# Side-chain swaps in a minibinder against bacterial oxidative damage protection protein

The target is the bacterial oxidative damage protection protein.

Target sequence: MSDKIKCARCGEKRPALGYAPIPTELGQRIGNEICQPCWALWLQKQNQLINHFGIDLANPDAHQFLFDQMKLFFFNEGVPLAEIDTSKEGTVEW

Starting binder sequence: QNFFDEVVAFRFLFIQGLINEFKKKGHSKKEIRRFVKKVLKKAEKMIRKMVRKRGLSEEEAERIIKMLRKKVKKFMKELLKAD

This is the structural model for those sequences.
């Protein structure tokens, strides 16, 4: 049973994911700081991104793209993809 | 080594998301198992293609595929057991 944490994304006290879903420092951070429900939302978002952009998961550039999207999704870190394209100030919905 | 670990991890996460969505639609356990078999077969083909492109052996491809199968099997066992 995973310990409850204050989720870095949603702010609710919920069971932590409790393991690193990818073998990186980012994965460890997600496992420790993100609740299971927010992780489930990312899995859905990740599949939408893969399908929309035709992402080849065997491509190292795809891994970096997904790392960047994880940082944005979970921790609000980085530059949104749509904001770069539009040069719009503030947040852009994706 | 890190790259192949990432390949397995992201491929598993992608498959996990597909399975979750398929189960959410109310499919039976039997239908879910059939779906997973098809998804794994595609993933194995893509892994073999990647390994071959990088000049690595079929033995290395089999190791990576085995790791992926193990993760999916464990996930399926937990998903279909009680939850």
């Amino acid at each position: 049973m995973s310990d409850k944490i204050k989720c870095a994304r949603c702010g609710e006290k919920r069971p932590a994911l409790g393991y690193a879903p990818i073998p990186t420092e980012l994965g460890q951070r997600i496992g420790n700081e993100i609740c299971q429900p927010c992780w489930a939302l990312w899995l859905q978002k990740q599949n939408q991104l893969i399908n929309h952009f035709g992402i080849d998961l065997a491509n190292p550039d795809a891994h970096q793209f997904l790392f960047d999207q994880m940082k944005l999704f979970f921790f609000n870190e980085g530059v949104p993809l749509a904001e770069i394209d539009t040069s719009k100030e503030g947040t852009v919905e994706w | 080594q890190n790259f192949f670990d990432e390949v397995v991890a992201f491929r598993f996460l992608f498959i996990q998301g597909l399975i979750n969505e398929f189960k959410k639609k109310g499919h039976s356990k039997k239908e879910i198992r059939r779906f997973v078999k098809k998804v794994l077969k595609k993933a194995e083909k893509m892994i073999r293609k990647m390994v071959r492109k990088r000049g690595l052996s079929e033995e290395e491809a089999e190791r990576i595929i085995k790791m992926l199968r193990k993760k999916v099997k464990k996930f399926m066992k937990e998903l279909l057991k009680a939850d």

All structures and binding outcomes described here are computational estimates, and none has been measured.

## Round 1: R11H

The R11H variant is assessed first, and its predicted binding is weaker than that of the starting design. Arg11, on the binder's first helix, rests against target Leu57, plausibly through the nonpolar stem of its long side chain. The histidine variant cannot be placed reliably on the target, so the cause of the loss is uncertain. The starting design remains the incumbent.

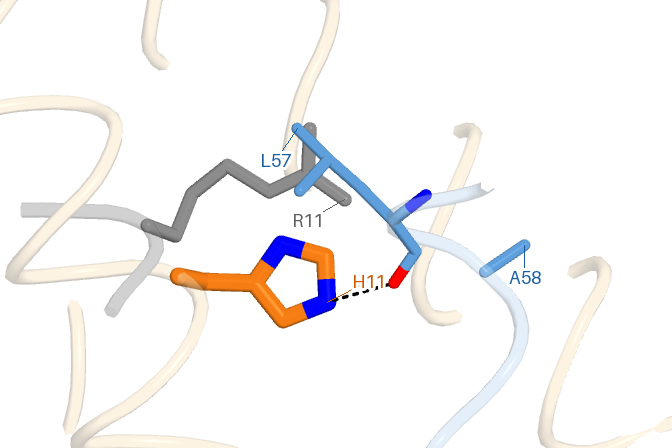
R11H is shown beside target Leu57 and Ala58, with the old side chain in gray, the new one in orange and target residues in blue. Dashes in these pictures mark polar contacts in a single prediction; the text counts only contacts that most of the models share.

## Round 2: F14N

With F14N, predicted binding goes up. Binder Phe14 lies against target Asn47, Ile50 and Leu57 and makes a backbone hydrogen bond with Asn47. Asparagine preserves that bond and the packing against Ile50 and Leu57, while adding a side-chain hydrogen bond to Asn47. This partly polar patch appears to reward a hydrogen-bonding group, which a phenyl ring lacks. F14N is carried forward.

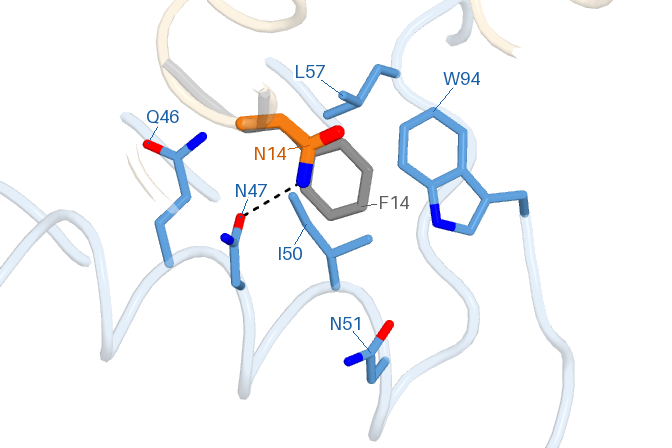
F14N is shown with nearby target residues, including Asn47, Ile50 and Leu57.

## Round 3: Q16E

If Q16E is engineered into the incumbent, the target is expected to find it a looser partner. Binder residue 16 leans on target Leu43 as either glutamine or glutamate, so the contacts alone do not explain the result. One possibility is that a charged carboxylate is more costly than a neutral amide beside a hydrophobic side chain. Gln16 stays.

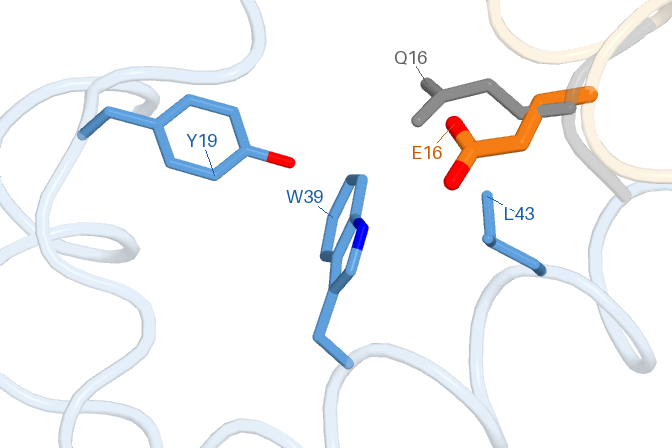
Q16E is shown with target Tyr19, Trp39 and Leu43.

## Round 4: E21F

For the E21F variant, computed binding is far weaker than the incumbent's. Binder Glu21, further along the first helix, sits against target Gln44, whereas the variant has no dependable bound arrangement. A bulky aromatic ring may be a poor match for this polar neighbor, and the swap is discarded.

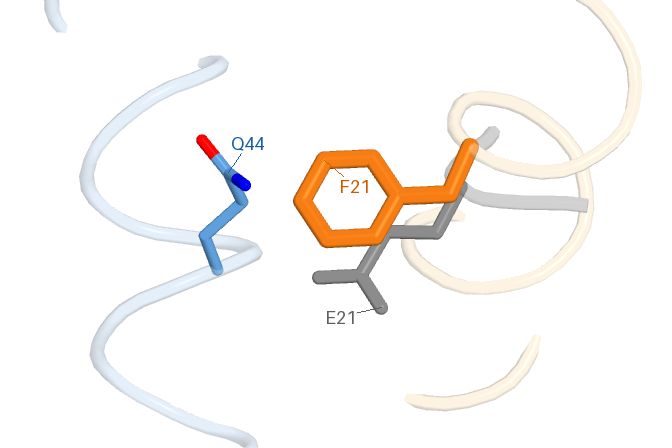
E21F is shown near target Gln44, with the variant overlaid on the earlier design's pose.

## Round 5: F10I

What F10I does to predicted binding is lower it sharply. Binder Phe10 occupies a largely hydrophobic site formed by target Ile22, His63, Leu66 and Phe67. With isoleucine, the complex is too uncertain for contacts to be assigned. Hydrophobicity alone seems insufficient here, perhaps because isoleucine branches next to the backbone and fits the site poorly. The incumbent keeps Phe10.

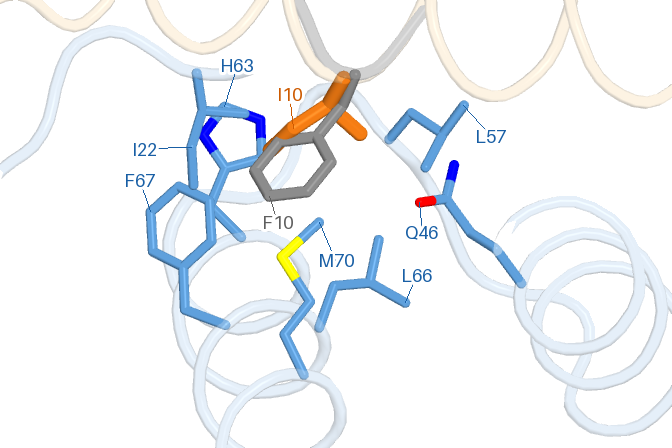
F10I is shown among target residues including Ile22, His63, Leu66 and Phe67.

## Round 6: E21Q

Introducing E21Q makes the binder a looser partner in the prediction. Where binder Glu21 rests against target Gln44, glutamine only grazes target Gln44 and Asn47. The two side chains are nearly the same size, so removing the charge may loosen this contact in the present background. The swap is not retained.

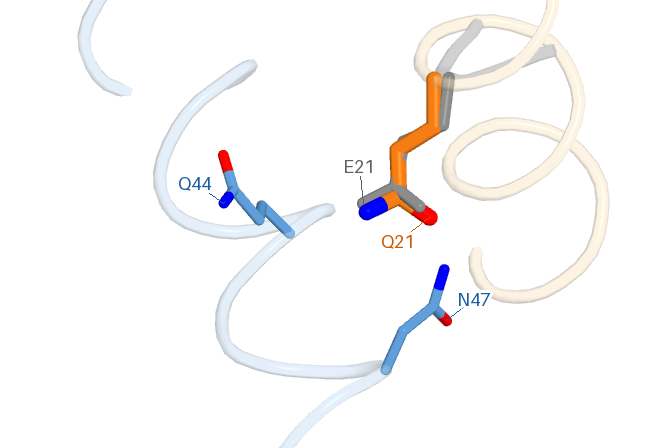
E21Q is shown with target Gln44 and Asn47.

## Round 7: V7N+F10A+L13I+L18F

The V7N+F10A+L13I+L18F variant is assessed here, and its modelled binding is far weaker than the incumbent's. Beforehand, binder Val7 meets target His63, binder Phe10 fills its hydrophobic site, binder Leu13 lies against target Ile22, Trp39 and Leu43, and binder Leu18 brushes target Asn47. Afterward, no trustworthy placement emerges. Loss of nonpolar packing along the helix is a plausible cause, but the swaps cannot be judged separately, and all are dropped.

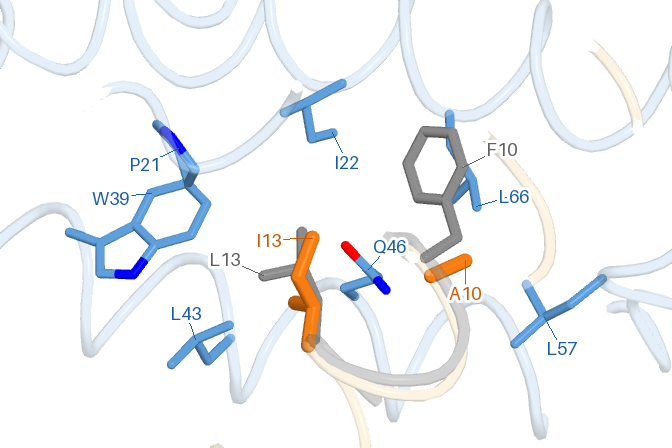
L13I and F10A are overlaid on the earlier design's pose, near target residues including Ile22, Trp39, Leu43 and Leu66.

## Round 8: E6I

With E6I, computed binding rises. Binder Glu6 hydrogen-bonds to target His63 and lies against both His63 and Phe67. Isoleucine gives up the bond, keeps the packing and extends it to Pro23 and Thr24 in a target loop. Elsewhere, binder Phe10 gains contact with target Gln46, and binder Phe3 loses target Ala58. Broader nonpolar contact apparently outweighs the hydrogen bond. E6I joins F14N in the incumbent.

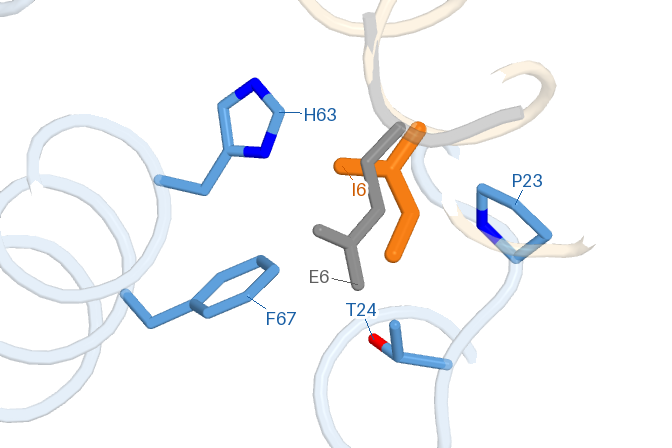
E6I is shown with target Pro23, Thr24, His63 and Phe67.

## Round 9: F3A+R54Q

If F3A+R54Q is built in, the target is predicted to find the binder a looser partner. Binder Phe3 covers target Pro60 and His63, while Arg54, on the binder's second helix, skims target Ala58 and Pro60. Neither replacement holds a persistent contact. Binder Ile6 also loses target Thr24 and Phe67, and binder Phe10 loses target Gln46. The ring may help seat this end of the helix, although the paired swaps leave that unproven. Neither is kept.

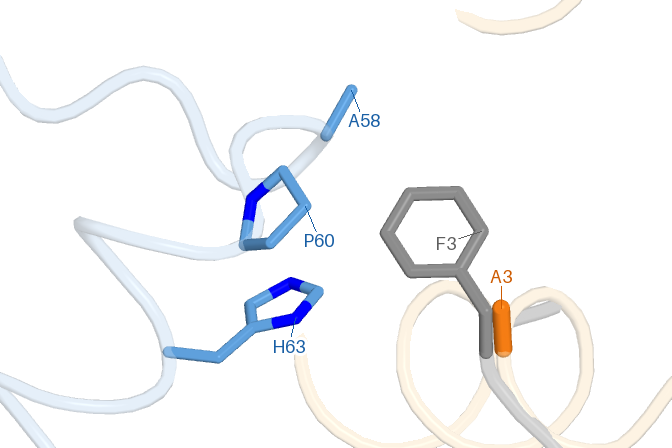
F3A is shown with target Ala58, Pro60 and His63.

## Round 10: E21Q

E21Q is assessed again, now in a binder carrying Ile6, and predicted binding is on par with the incumbent's. Here binder Glu21 both touches and hydrogen-bonds to target Gln44, whereas glutamine makes no lasting contact. That bond therefore seems to contribute little, and the contacts do not explain the difference from round 6. Glu21 remains.

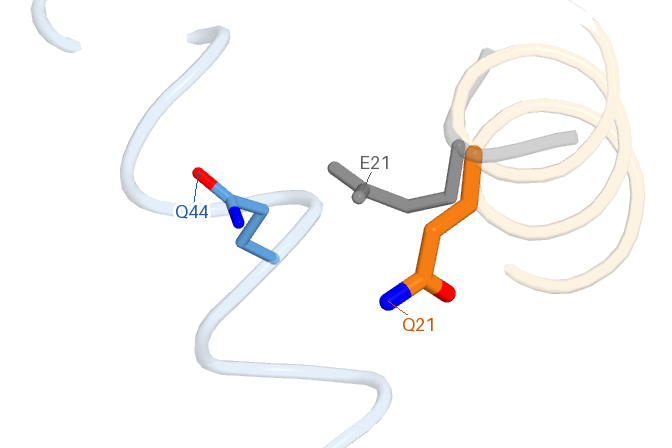
E21Q is shown beside target Gln44.

## Round 11: F3M+L18E+E21F+K24L

Under F3M+L18E+E21F+K24L, modelled binding goes down. Methionine at binder position 3 retains target Pro60 but loses target His63. Binder Phe21 only skims target Gln44, without the glutamate's hydrogen bond, and binder Leu24 loses the lysine's faint contact with the same residue. Binder position 18 stays at the fringe of target Asn47. The result fits a preference for phenylalanine at position 3 without isolating it, and the incumbent stands.

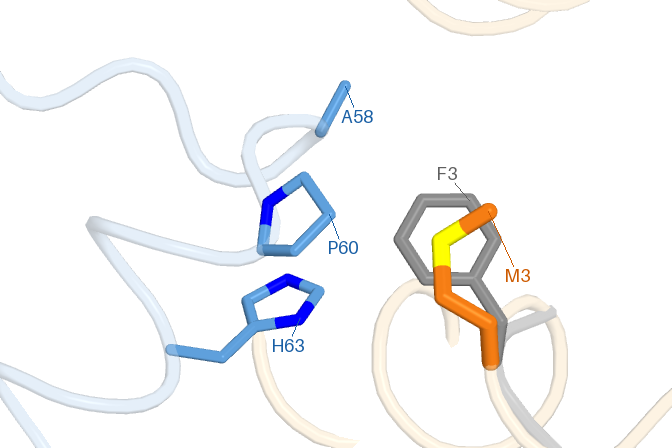
F3M is shown with target Ala58, Pro60 and His63.

## Round 12: I6H+R11V

Engineering in I6H+R11V is expected to give the target a much looser partner. Binder His6 keeps target His63 and Phe67 but loses Pro23 and Thr24, and binder Val11 scarcely reaches target Leu57. Binder Phe10 and Leu13 both leave target Ile22. In exchange, binder Phe3 gains target Ala58, while Phe10 gains target Leu57 and trades packing against target Gln46 for a backbone hydrogen bond. Together, the swaps seem to draw the helix away from the target's Ile22–Thr24 loop. Both are discarded.

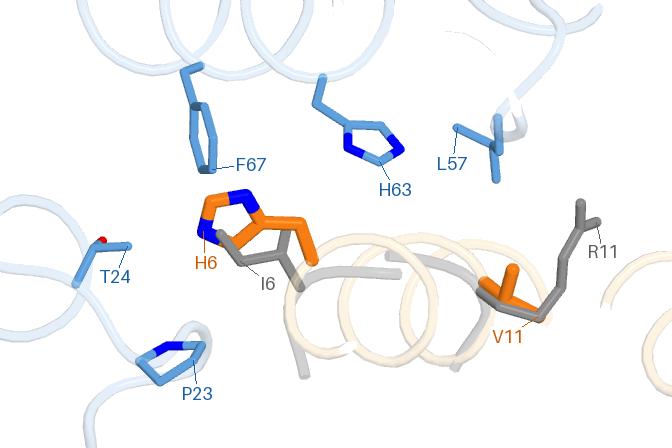
I6H and R11V are shown with target Pro23, Thr24, Leu57, His63 and Phe67.

## Round 13: N2D+V7I+F10L+Q16V

For the N2D+V7I+F10L+Q16V variant, predicted binding is far weaker than the incumbent's. Binder Leu10 retains target His63 and Phe67 but lacks the ring's contacts with Ile22, Gln46 and Leu66. Binder Val16 hardly reaches target Leu43, and binder Asp2 loses a faint contact with target Pro23. Binder Ile7 settles against target Ala58, and binder Leu13 shifts from target Ile22 to Pro21. Thinner packing may explain the drop, but no single swap can be blamed, and none is kept.

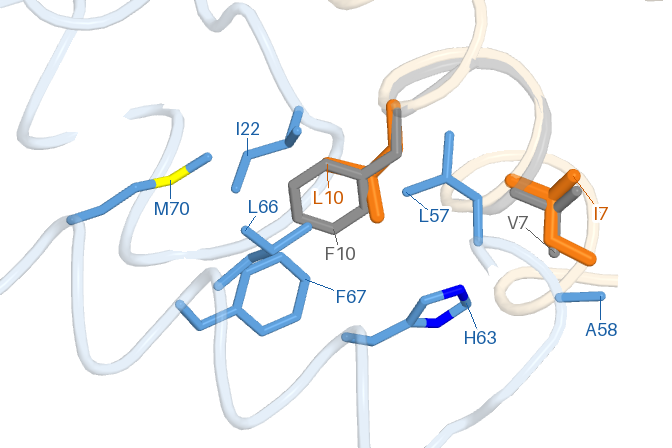
F10L and V7I are shown with target residues including Ile22, Ala58, His63 and Phe67.

## Round 14: E21D

With E21D, computed binding stays put. The shorter aspartate preserves the charge of binder Glu21 but loses its packing and hydrogen bond with target Gln44. As in round 10, this interaction appears dispensable in the current background. The incumbent is unchanged.

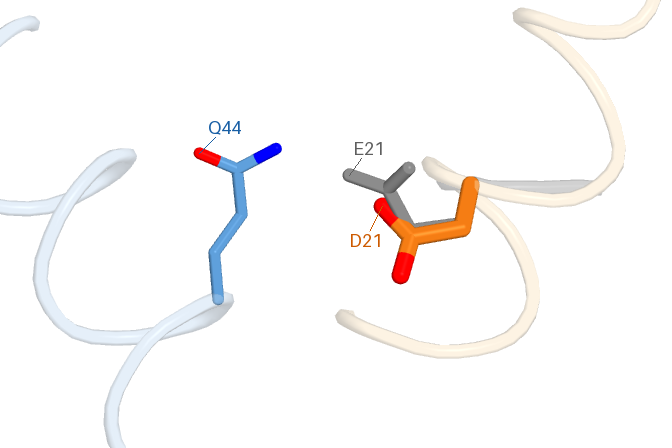
E21D is shown beside target Gln44.

## Round 15: V7N

If V7N is introduced, the target is predicted to find the binder a far looser partner. Binder Val7 makes only glancing contact with target Leu57, Ala58 and His63, yet the variant cannot be positioned with confidence. Such light contacts do not account for so large an effect. Possibly the position is sheltered from water in the complex, leaving an amide without hydrogen-bond partners. Val7 stays.

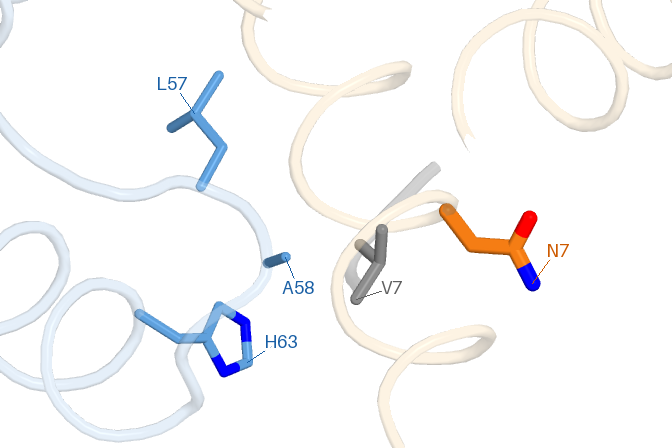
V7N is shown with target Leu57, Ala58 and His63.

## Round 16: R11H+N14R

The R11H+N14R variant is assessed here, and its predicted binding is stronger than the incumbent's. Binder His11 rests on target Leu57, as arginine does. Binder Arg14 preserves the hydrogen bonding to target Asn47 and the packing against Ile50 and Leu57, and also hydrogen-bonds to target Asn51. Binder Phe10 gains target Leu57 as well. Arginine's nonpolar stem and polar tip plausibly suit this mixed patch. Round 1 hints that N14R drives the gain, but its background differs and N14R is not tested alone. Both swaps are carried forward.

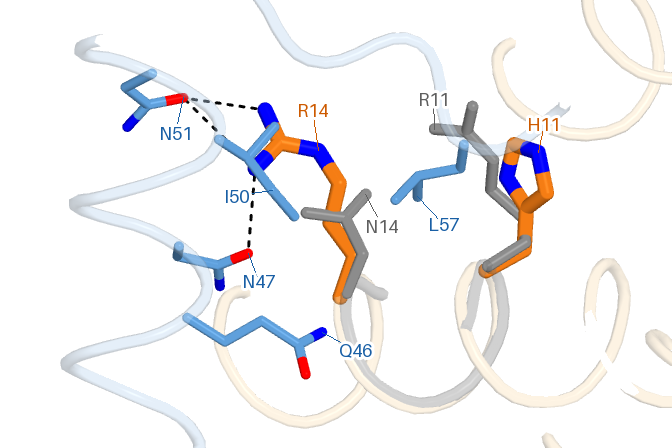
N14R and R11H are shown with target Gln46, Asn47, Ile50, Asn51 and Leu57.

## Round 17: V7A+F10Q

With V7A+F10Q, modelled binding falls steeply. Binder Ala7 keeps only a light touch on target His63. Binder Gln10 still meets target His63, Leu66 and Phe67 but loses Ile22, Gln46 and Leu57. Binder Ile6 and Leu13 lose target His63 and Ile22, respectively, although binder Gln1 picks up target Thr24. A polar amide in a hydrophobic site and a smaller neighbor could both contribute. The pair is dropped.

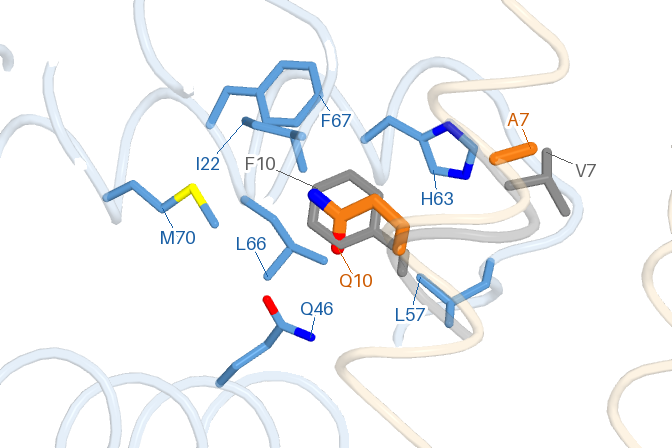
F10Q and V7A are shown with target residues including Ile22, Leu57, His63, Leu66 and Phe67.

## Round 18: N2D

Engineering in N2D is expected to leave the target with an essentially unchanged partner. In the incumbent, binder Asn2 hydrogen-bonds to the backbone of target Pro23. Aspartate cannot ordinarily donate such a bond and forms no stable contact, which suggests that this interaction at the helix tip is worth little. Asn2 is retained.

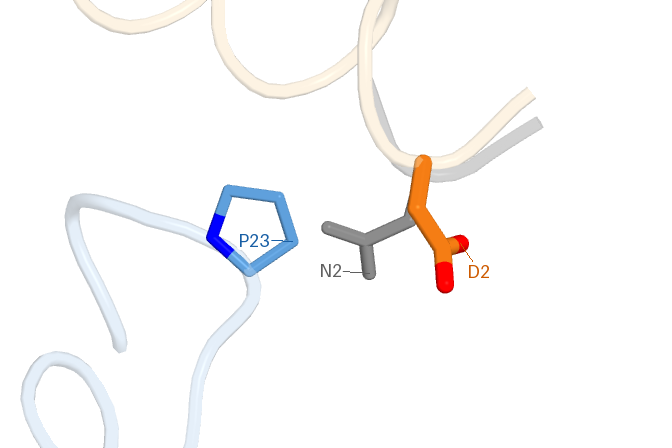
N2D is shown beside target Pro23.

## Round 19: F10L+E62R+I64L+D83N

For the F10L+E62R+I64L+D83N variant, computed binding is stronger than the incumbent's. Binder Leu10 holds target Leu57, His63 and Leu66 but gives up Ile22, Gln46 and Phe67. Binder Leu13 also loses target Ile22, and binder Arg14 loses its bond to target Asn51. Binder positions 62 and 64, on the third helix, and 83, at the chain's end, have no persistent target contact before or after.

The contacts do not explain this gain. The other swaps might alter the binder's fold or charge, and F10L also appears in the much poorer variant of round 13, so no swap earns individual credit. All four are carried forward.

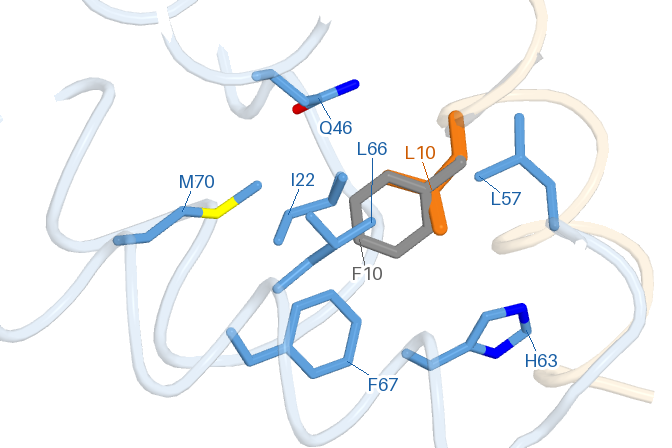
F10L is shown with target residues including Ile22, Leu57, His63, Leu66 and Phe67.

## The resulting design and the target's preferences

The best design overall comes from round 19 and carries E6I+F10L+R11H+F14R+E62R+I64L+D83N relative to the start. Its predicted binding is far stronger than the starting design's, and its interface is modelled with confidence.

Final binder sequence: QNFFDIVVALHFLRIQGLINEFKKKGHSKKEIRRFVKKVLKKAEKMIRKMVRKRGLSEEEARRLIKMLRKKVKKFMKELLKAN

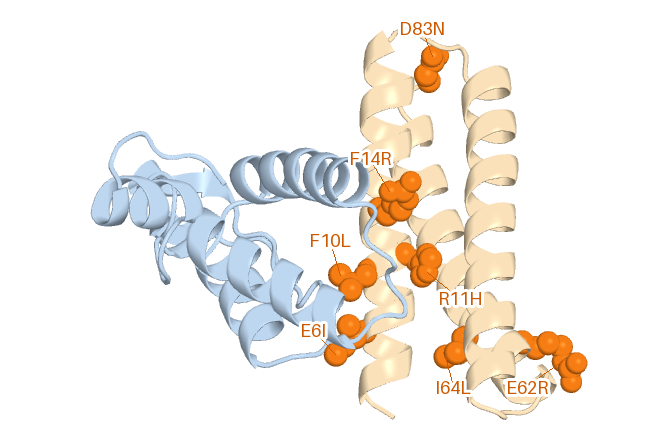
The whole final complex is shown with the target in pale blue, the binder in pale orange and side chains that differ from the start as orange spheres.

The predictions favor a largely nonpolar face on the binder's first helix, supported by second-helix Met50 against target Ala58. Phenylalanine at binder position 3 covers target Pro60 and His63, and isoleucine at position 6 bridges target Pro23 and Thr24 to His63 and Phe67. Binder Ala9 meets target Ile22, and binder Leu13 meets target Trp39 and Leu43. Binder position 10 takes phenylalanine or, in a suitable background, leucine against target Leu57, His63 and Leu66.

Beside that face, the predictions favor a side chain at binder position 14 that can hydrogen-bond near target Asn47 while lying against Ile50 and Leu57, as asparagine and arginine do. Binder position 11 rests on target Leu57, with histidine favored only in the company of binder Arg14. Neutral glutamine suits binder position 16, beside target Leu43. The hydrogen bonds from binder positions 2 and 21 appear optional in the later designs.

The swaps most clearly disfavored on their own are asparagine at binder position 7, isoleucine at 10, phenylalanine at 21 and, less severely, glutamate at 16. On the weaker evidence of combined swaps, the predictions also argue against removing the ring at position 3, placing a small or polar residue at 10, or giving up the contact between position 6 and the target's Pro23–Thr24 segment.